# Replacements in an antibody Fv against a Corynebacterium regulator

The target is a putative HTH3-family transcriptional regulator from Corynebacterium: MTLTSPTTTDHNQDDNADSVIIPAPHPGEILKLGFLEPLAITQYRLAKDLGVSESQISRLVRGQIGLSASLAVRLAAYFGNSAEFWVGIQESHDLFHARQNTDISNIPS

The starting Fv, with VH and VL each numbered sequentially: VH: EVTLKESGPALVKPTQTLTLTCTFSGFSLSSLAVNVGWIRQPPGKALEWLANIIAFDQKYYNPSLKNRLTISKDTSKNQVVLTMTNMDPVDTATYYCARRLPGAFKVWGQGTMVTVSS VL: DIQMTQSPSSLSASVGDRVTITCLASEDILGFLAWYQQKPGKAPKLLIYAADRLESGVPSRFSGSGSGTDYTLTISSLQPEDFATYYCQQLLSTPYTFGGGTKVEIK

The two are predicted to dock like this:
């Protein structure tokens, strides 16, 4: 997994900015590829350990629902990182797609 | 299979700076799930958590050792480094590095004994 | 900082005894508690994580329980290899504090 930090602006430069081609990945993909697979944790075990439904975890991992702040807090305590890490991934994902899909051409600057 | 091994000096004089290295095998320190800590244990005494480092160079330190600890990782060498300044005889302990998995420090190095004396 | 008070500090027991060790946290740790076993000259070994989940390869005579601030490690029938020092640790928030340890000795 070769991604820039989800909490930093991935805007930069230039001809050196070829590092990450995957723009603003869904938090479910980060959870699966960055944590569950490398740590050999099943979605079933994660759901049990977090006290949430398997359906919620499955849909999150498949990108069918977003990551709530409540779940971000649970994931942070579980993995020993910060809720801001998880919320930041969701925020970056949402803003990337909003910028792609929102016409701002008529907004005064 | 993940293994960790501590290395560093066995003897340090008071006021000197201690540098300990933890070398990983079987896990990449560039992983998003990286979570490595240092724990020490004075002879015959309880375990004491010192520091953790996680992805994106985020670091956590025991406030009781404020300003004496620095943790870093070198992903190219698969190493985590702990530096502790102004060593004192009360800092004599076995120093462990350990990998945190959800809910616990599961994988521990064998530990390295550091004696601080003149 | 979350303080962990472990009791007793030591106990003497016989093979076959039921042994109970407690940890009290100074505030709710939401079940983010681990138990470790340590033998002389060895690194700690994980027994229980998330308060009540048995680590793979650990004998079923070990069990963990508790919630909130009160947590217990139980050894249902003490075996010769269980004479060791036991530590709890909270992992809810930094600093990830340990209890003071409980030395379990042969009677």
């Amino acid at each position: 997994m070769t991604l820039t930090s989800p909490t930093t602006t991935d805007h930069n430069q230039d001809d050196n900015a070829d590092s990450v081609i995957i723009p603003a990945p869904h938090p479910g993909e980060i959870l699966k590829l960055g944590f569950l697979e490398p740590l050999a944790i099943t979605q079933y075990r994660l759901a049990k350990d977090l006290g949430v439904s398997e359906s919620q975890i499955s849909r999150l991992v498949r990108g069918q629902i977003g990551l709530s702040a409540s779940l971000a807090v649970r994931l942070a305590a579980y993995f020993g990182n910060s809720a801001e890490f998880w919320v930041g991934i969701q925020e970056s994902h949402d803003l990337f797609h909003a910028r792609q899909n929102t016409d701002i051409s008529n907004i005064p600057s | 299979e993940v293994t960790l091994k501590e290395s560093g000096p066995a003897l340090v004089k008071p006021t000197q700076t201690l540098t300990l290295t933890c070398t990983f095998s079987g896990f990449s320190l560039s992983s998003l799930a990286v979570n490595v800590g240092w724990i020490r244990q004075p002879p015959g005494k309880a375990l004491e958590w010192l520091a953790n480092i996680i992805a994106f160079d985020q670091k956590y330190y025991n406030p009781s050792l404020k300003n004496r600890l620095t943790i870093s990782k070198d992903t190219s060498k698969n190493q985590v480094v702990l530096t502790m300044t102004n060593m004192d005889p009360v800092d004599t302990a076995t120093y462990y590095c350990a990998r945190r998995l959800p809910g616990a420090f599961k994988v521990w190095g064998q530990g390295t004994m550091v004696t601080v004396s003149s | 900082d979350i303080q962990m008070t472990q009791s007793p500090s030591s106990l003497s027991a016989s093979v076959g005894d039921r042994v109970t060790i407690t940890c009290l946290a100074s505030e709710d740790i939401l079940g983010f508690l681990a138990w470790y076993q340590q033998k002389p000259g060895k690194a700690p070994k994980l027994l229980i994580y998330a308060a009540d989940r048995l680590e793979s390869g650990v004998p079923s005579r070990f069990s963990g329980s508790g919630s909130g601030t009160d947590y217990t490690l139980t050894i249902s029938s003490l075996q010769p290899e269980d004479f060791a020092t036991y530590y709890c640790q909270q992992l809810l928030s930094t600093p990830y504090t340990f209890g003071g340890g409980t030395k379990v000795e042969i009677k």

All structures and effects described here are predicted, and none rests on a measurement.

1. Q: VH R100 in CDR-H3 hydrogen-bonds to the backbone of target A77. What does R100->Q do? A: Computed binding goes down sharply. Glutamine only grazes target G80, and VH L32 loses target G34 and F35 as other contacts shift. Arginine's length is probably needed to reach the backbone. The starting design is kept.

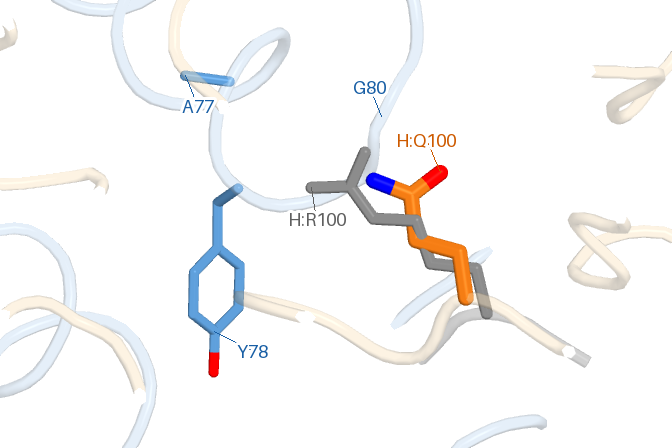
VH R100->Q with target A77, Y78 and G80, with the old side chain in gray, the new one in orange and the target in blue. Throughout, dashed lines are the polar contacts of just the one model drawn; the discussion ignores those that don't recur across predictions.

2. Q: VH P102 in CDR-H3 nestles among target L39, I41, Y78 and F79. How does P102->M fare? A: The candidate ranks lower and is dropped. Methionine retains only target I41 and Y78, suggesting that a compact, rigid ring fits this hydrophobic patch better than a flexible chain.

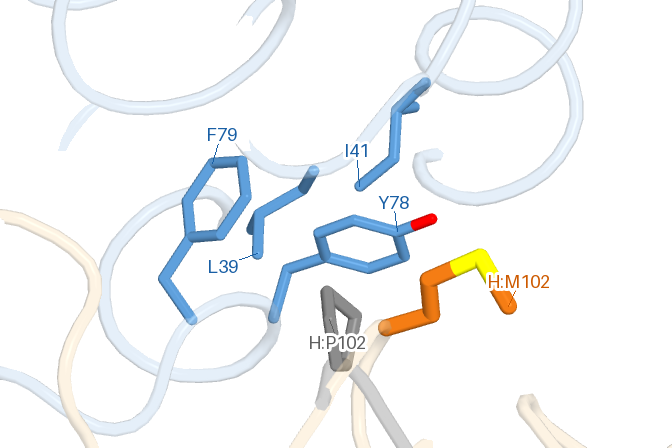
VH P102->M with target L39, I41, Y78 and F79.

3. Q: VL Y96 in CDR-L3 brushes target G80. What follows from Y96->N? A: The replacement is predicted to be neutral and is not kept. Asparagine has no stable target contact, and some VH packing rearranges. The tyrosine's faint contact probably contributes little.

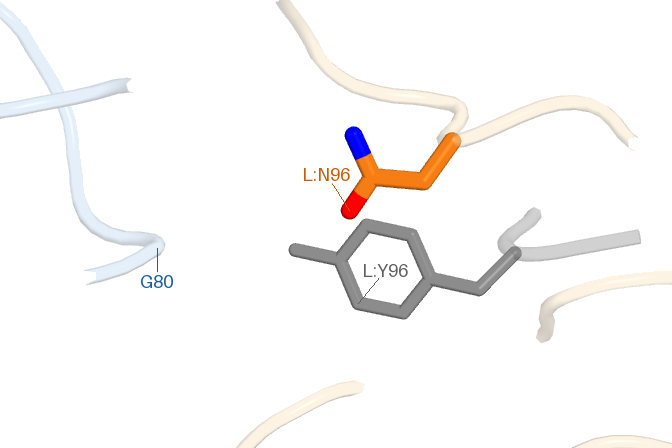
VL Y96->N with target G80.

4. Q: VH Q58 in CDR-H2 lightly touches target S82. What is the effect of Q58->R? A: It is predicted to weaken binding greatly, so glutamine stays. The Fv can no longer be placed reliably on the target. Added bulk or charge may be responsible, but there are no trustworthy contacts to explain the result.

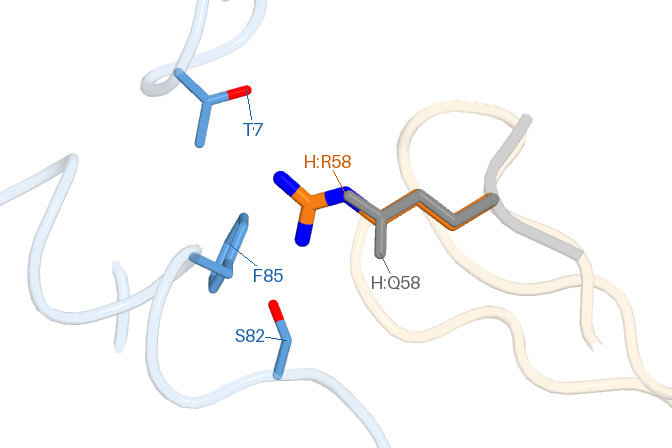
VH Q58->R, laid onto the earlier design's pose, with target T7, S82 and F85.

5. Q: VH A33 in CDR-H1 rests against target F35 and L39. How does A33->L compare? A: Computed binding goes up, making this the best design so far. Leucine keeps both contacts and adds target P38, while VL F32 gains target L50 and R74. The larger side chain likely covers this hydrophobic helical surface more fully.

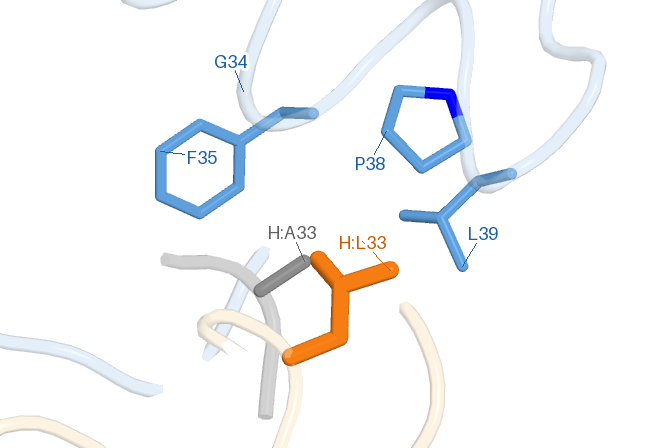
VH A33->L with target G34, F35, P38 and L39.

6. Q: VH L32 in CDR-H1 now lies against target L3, G34 and F35, and VH Y60 in CDR-H2 skims target N81 and S82. What do L32->W and Y60->F do together? A: The pair is predicted to strengthen binding, and both are carried forward. Tryptophan adds target I30 and a hydrogen bond to the target G34 backbone, while VH F60 makes no lasting contact. The broad indole ring may help, but neither replacement is tested alone.

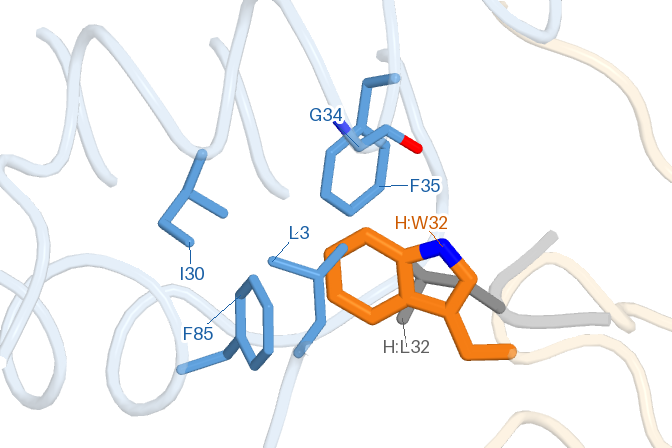
VH L32->W with target L3, I30, G34, F35 and F85.

7. Q: VH I54 in CDR-H2 contacts target N81, and VL R53 in CDR-L2 forms a salt bridge with target D49 near the like-charged target R45. What comes of I54->Y with R53->P? A: This candidate ranks lower than the best design so far and is set aside. Tyrosine adds target G80 and VH F60 reaches target N81, but proline hardly meets target D49. Lost polar bonding, a constrained loop or tyrosine's bulk could each be the cause.

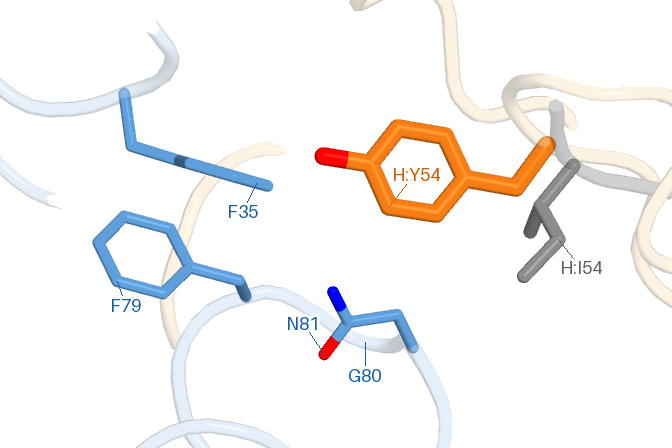
VH I54->Y with target F35, F79, G80 and N81.

8. Q: VH W32 touches target L3, I30, G34 and F35, and VL R53 pairs with target D49. How does combining W32->L and R53->N turn out? A: Computed binding goes down, and neither is kept. Leucine holds only target G34 and F35, without the backbone bond, and VL F32 loses target L50 and R74. Asparagine hydrogen-bonds to target K48 and D49, and VL D52 gains a salt bridge to target K48. The lost packing may outweigh these gains, though the two replacements' effects cannot be separated.

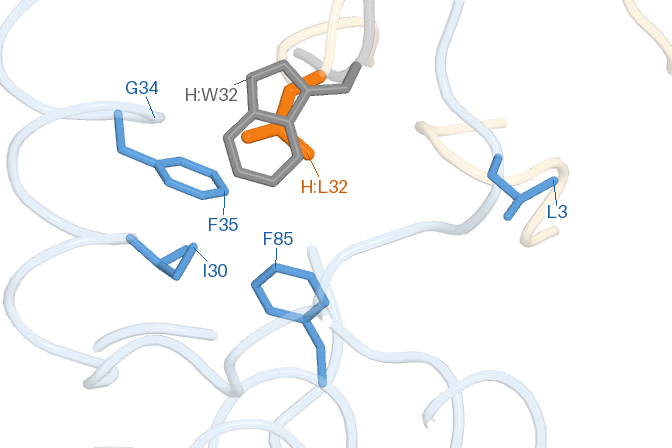
VH W32->L with target L3, I30, G34, F35 and F85.

9. Q: VH S31 in CDR-H1 has no persistent target contact. What does S31->E change? A: The ranking hardly moves, and serine stays. Glutamate also finds no partner, probably because this position lies outside the contact surface.

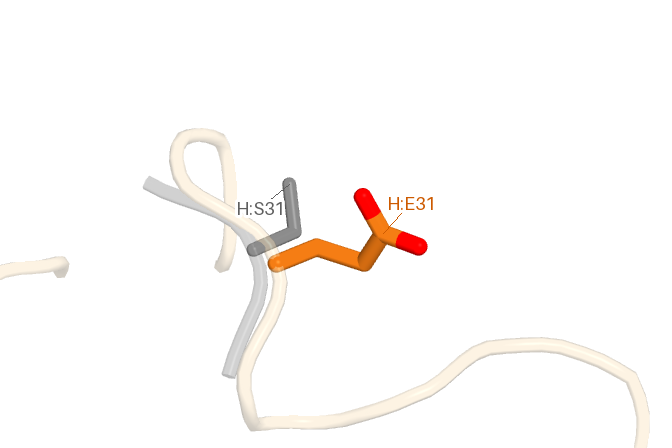
VH S31->E, with no target residue close enough to draw.

10. Q: VL R53 bridges to target D49 and lies near target R45. What happens with R53->Y? A: The replacement is predicted to be strongly deleterious and is discarded. Tyrosine lies against target R45, K48 and D49, but the salt bridge is gone. A bulky ring likely screens these charges from water without satisfying them. New contacts from VH F56 to target F85 and VH Q58 to target S82 do not compensate.

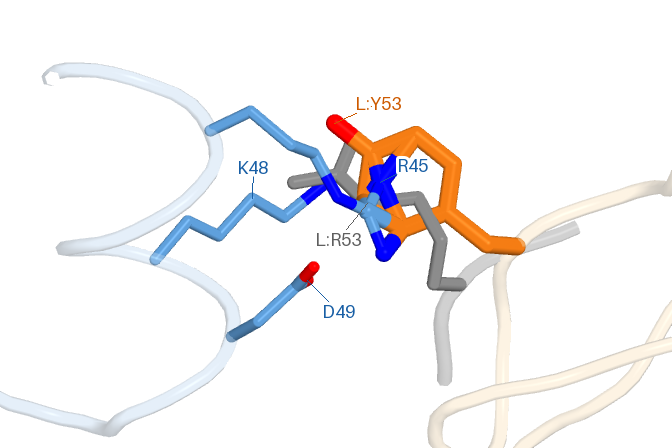
VL R53->Y with target R45, K48 and D49.

11. Q: VL Y49, a framework residue, hydrogen-bonds to target R45. How does Y49->R rank? A: It comes out about level with the best design so far and is not adopted. Arginine has no consistent target contact, so the tyrosine's hydrogen bond appears dispensable.

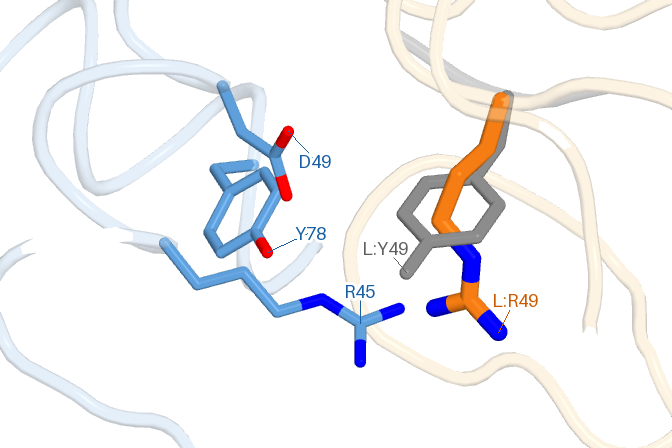
VL Y49->R with target R45, D49 and Y78.

12. Q: VL R53 pairs with target D49, close to target R45. What happens with R53->S? A: Binding is predicted to strengthen, and this becomes the best design so far. Serine hydrogen-bonds to target R45, K48 and D49. VL D52 gains a salt bridge to target K48, while VL Y49 loses its bond to target R45. A small hydroxyl that both donates and accepts hydrogen bonds probably suits these mixed charges while avoiding arginine's repulsion.

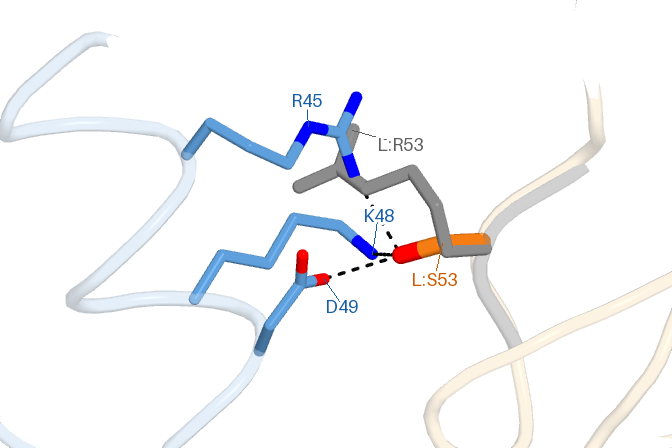
VL R53->S with target R45, K48 and D49.

13. Q: VH L33 covers target F35, P38 and L39. What is the effect of L33->S? A: The candidate ranks lower, so leucine remains. Serine reaches only target L39. Together with the alanine comparison, this suggests that the site rewards a larger nonpolar side chain.

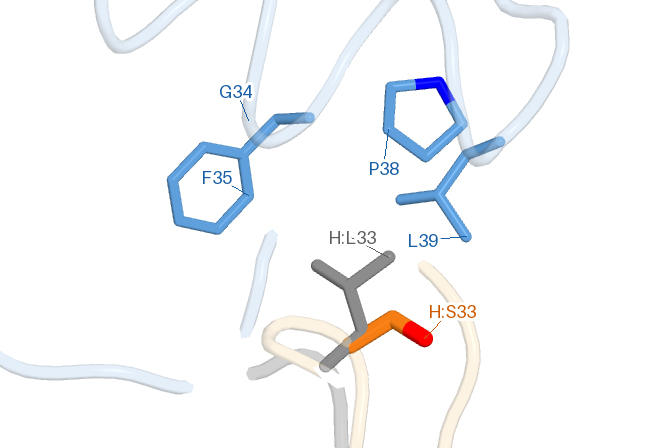
VH L33->S with target G34, F35, P38 and L39.

14. Q: In the best design so far, VH W32 sits against target L3, T4, F35 and F85. What does W32->G do? A: Computed binding is essentially unchanged, and tryptophan is retained. Glycine holds none of these contacts, so the contacts do not explain the result. This cautions against crediting tryptophan alone for the gain in candidate 6.

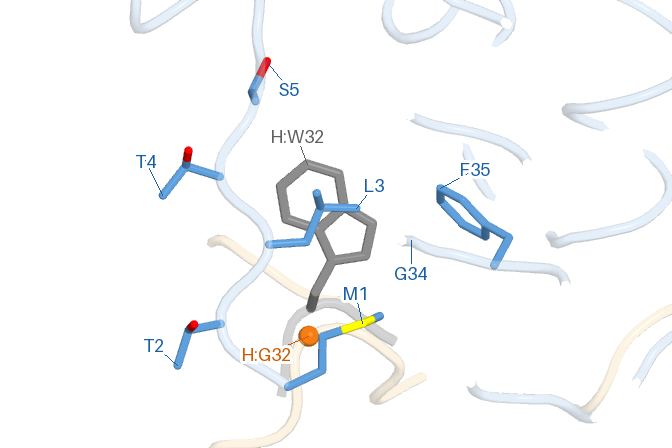
VH W32->G with target M1 through S5, G34 and F35.

15. Q: VH N35 in CDR-H1 hydrogen-bonds to the backbone of target F79 and G80, and VL L30 in CDR-L1 grazes target R74. What results from N35->L with L30->Q? A: The pair ranks far lower and is rejected. No dependable bound arrangement emerges. Leucine's side chain cannot make asparagine's hydrogen bonds, a plausible cause, but the VL replacement may also contribute.

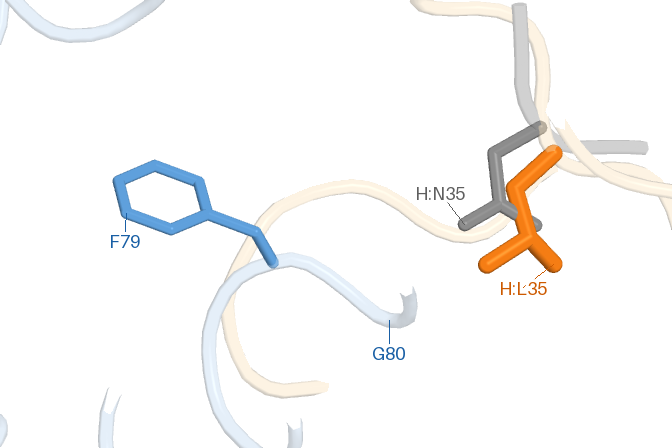
VH N35->L with target F79 and G80.

The overall best is candidate 12, which carries VH L32->W, A33->L and Y60->F with VL R53->S. It ranks far higher than the start, and its interface is predicted with confidence.

Its sequence: VH: EVTLKESGPALVKPTQTLTLTCTFSGFSLSSWLVNVGWIRQPPGKALEWLANIIAFDQKFYNPSLKNRLTISKDTSKNQVVLTMTNMDPVDTATYYCARRLPGAFKVWGQGTMVTVSS VL: DIQMTQSPSSLSASVGDRVTITCLASEDILGFLAWYQQKPGKAPKLLIYAADSLESGVPSRFSGSGSGTDYTLTISSLQPEDFATYYCQQLLSTPYTFGGGTKVEIK

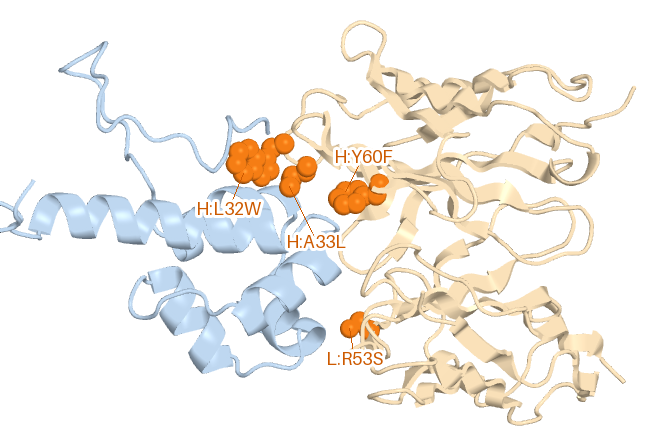
The final complex, with the target pale blue, the binder pale orange and side chains that differ from the start as orange spheres.

The predictions favor a binder that combines hydrogen bonds to the target's backbone with close hydrophobic packing. The long arginine at VH 100 bonds to target A77, and asparagine at VH 35 bonds to target F79 and G80, though its importance is not isolated. Compact proline at VH 102 fits target L39, I41, Y78 and F79, while leucine at VH 33 covers target F35, P38 and L39. VH I54, VH F56 and VL F32 add nonpolar contacts whose individual worth is untested. Facing the charged target R45, K48 and D49, the favored choice is a small, neutral hydrogen-bonding residue, serine at VL 53, beside the acidic VL D52.

The predictions argue against glutamine at VH 100, methionine at VH 102, small residues at VH 33, arginine at VH 58 and a bulky aromatic at VL 53. The single replacements tried at VH 31, VH 32, VL 49 and VL 96 leave computed binding about the same, even where they remove several contacts.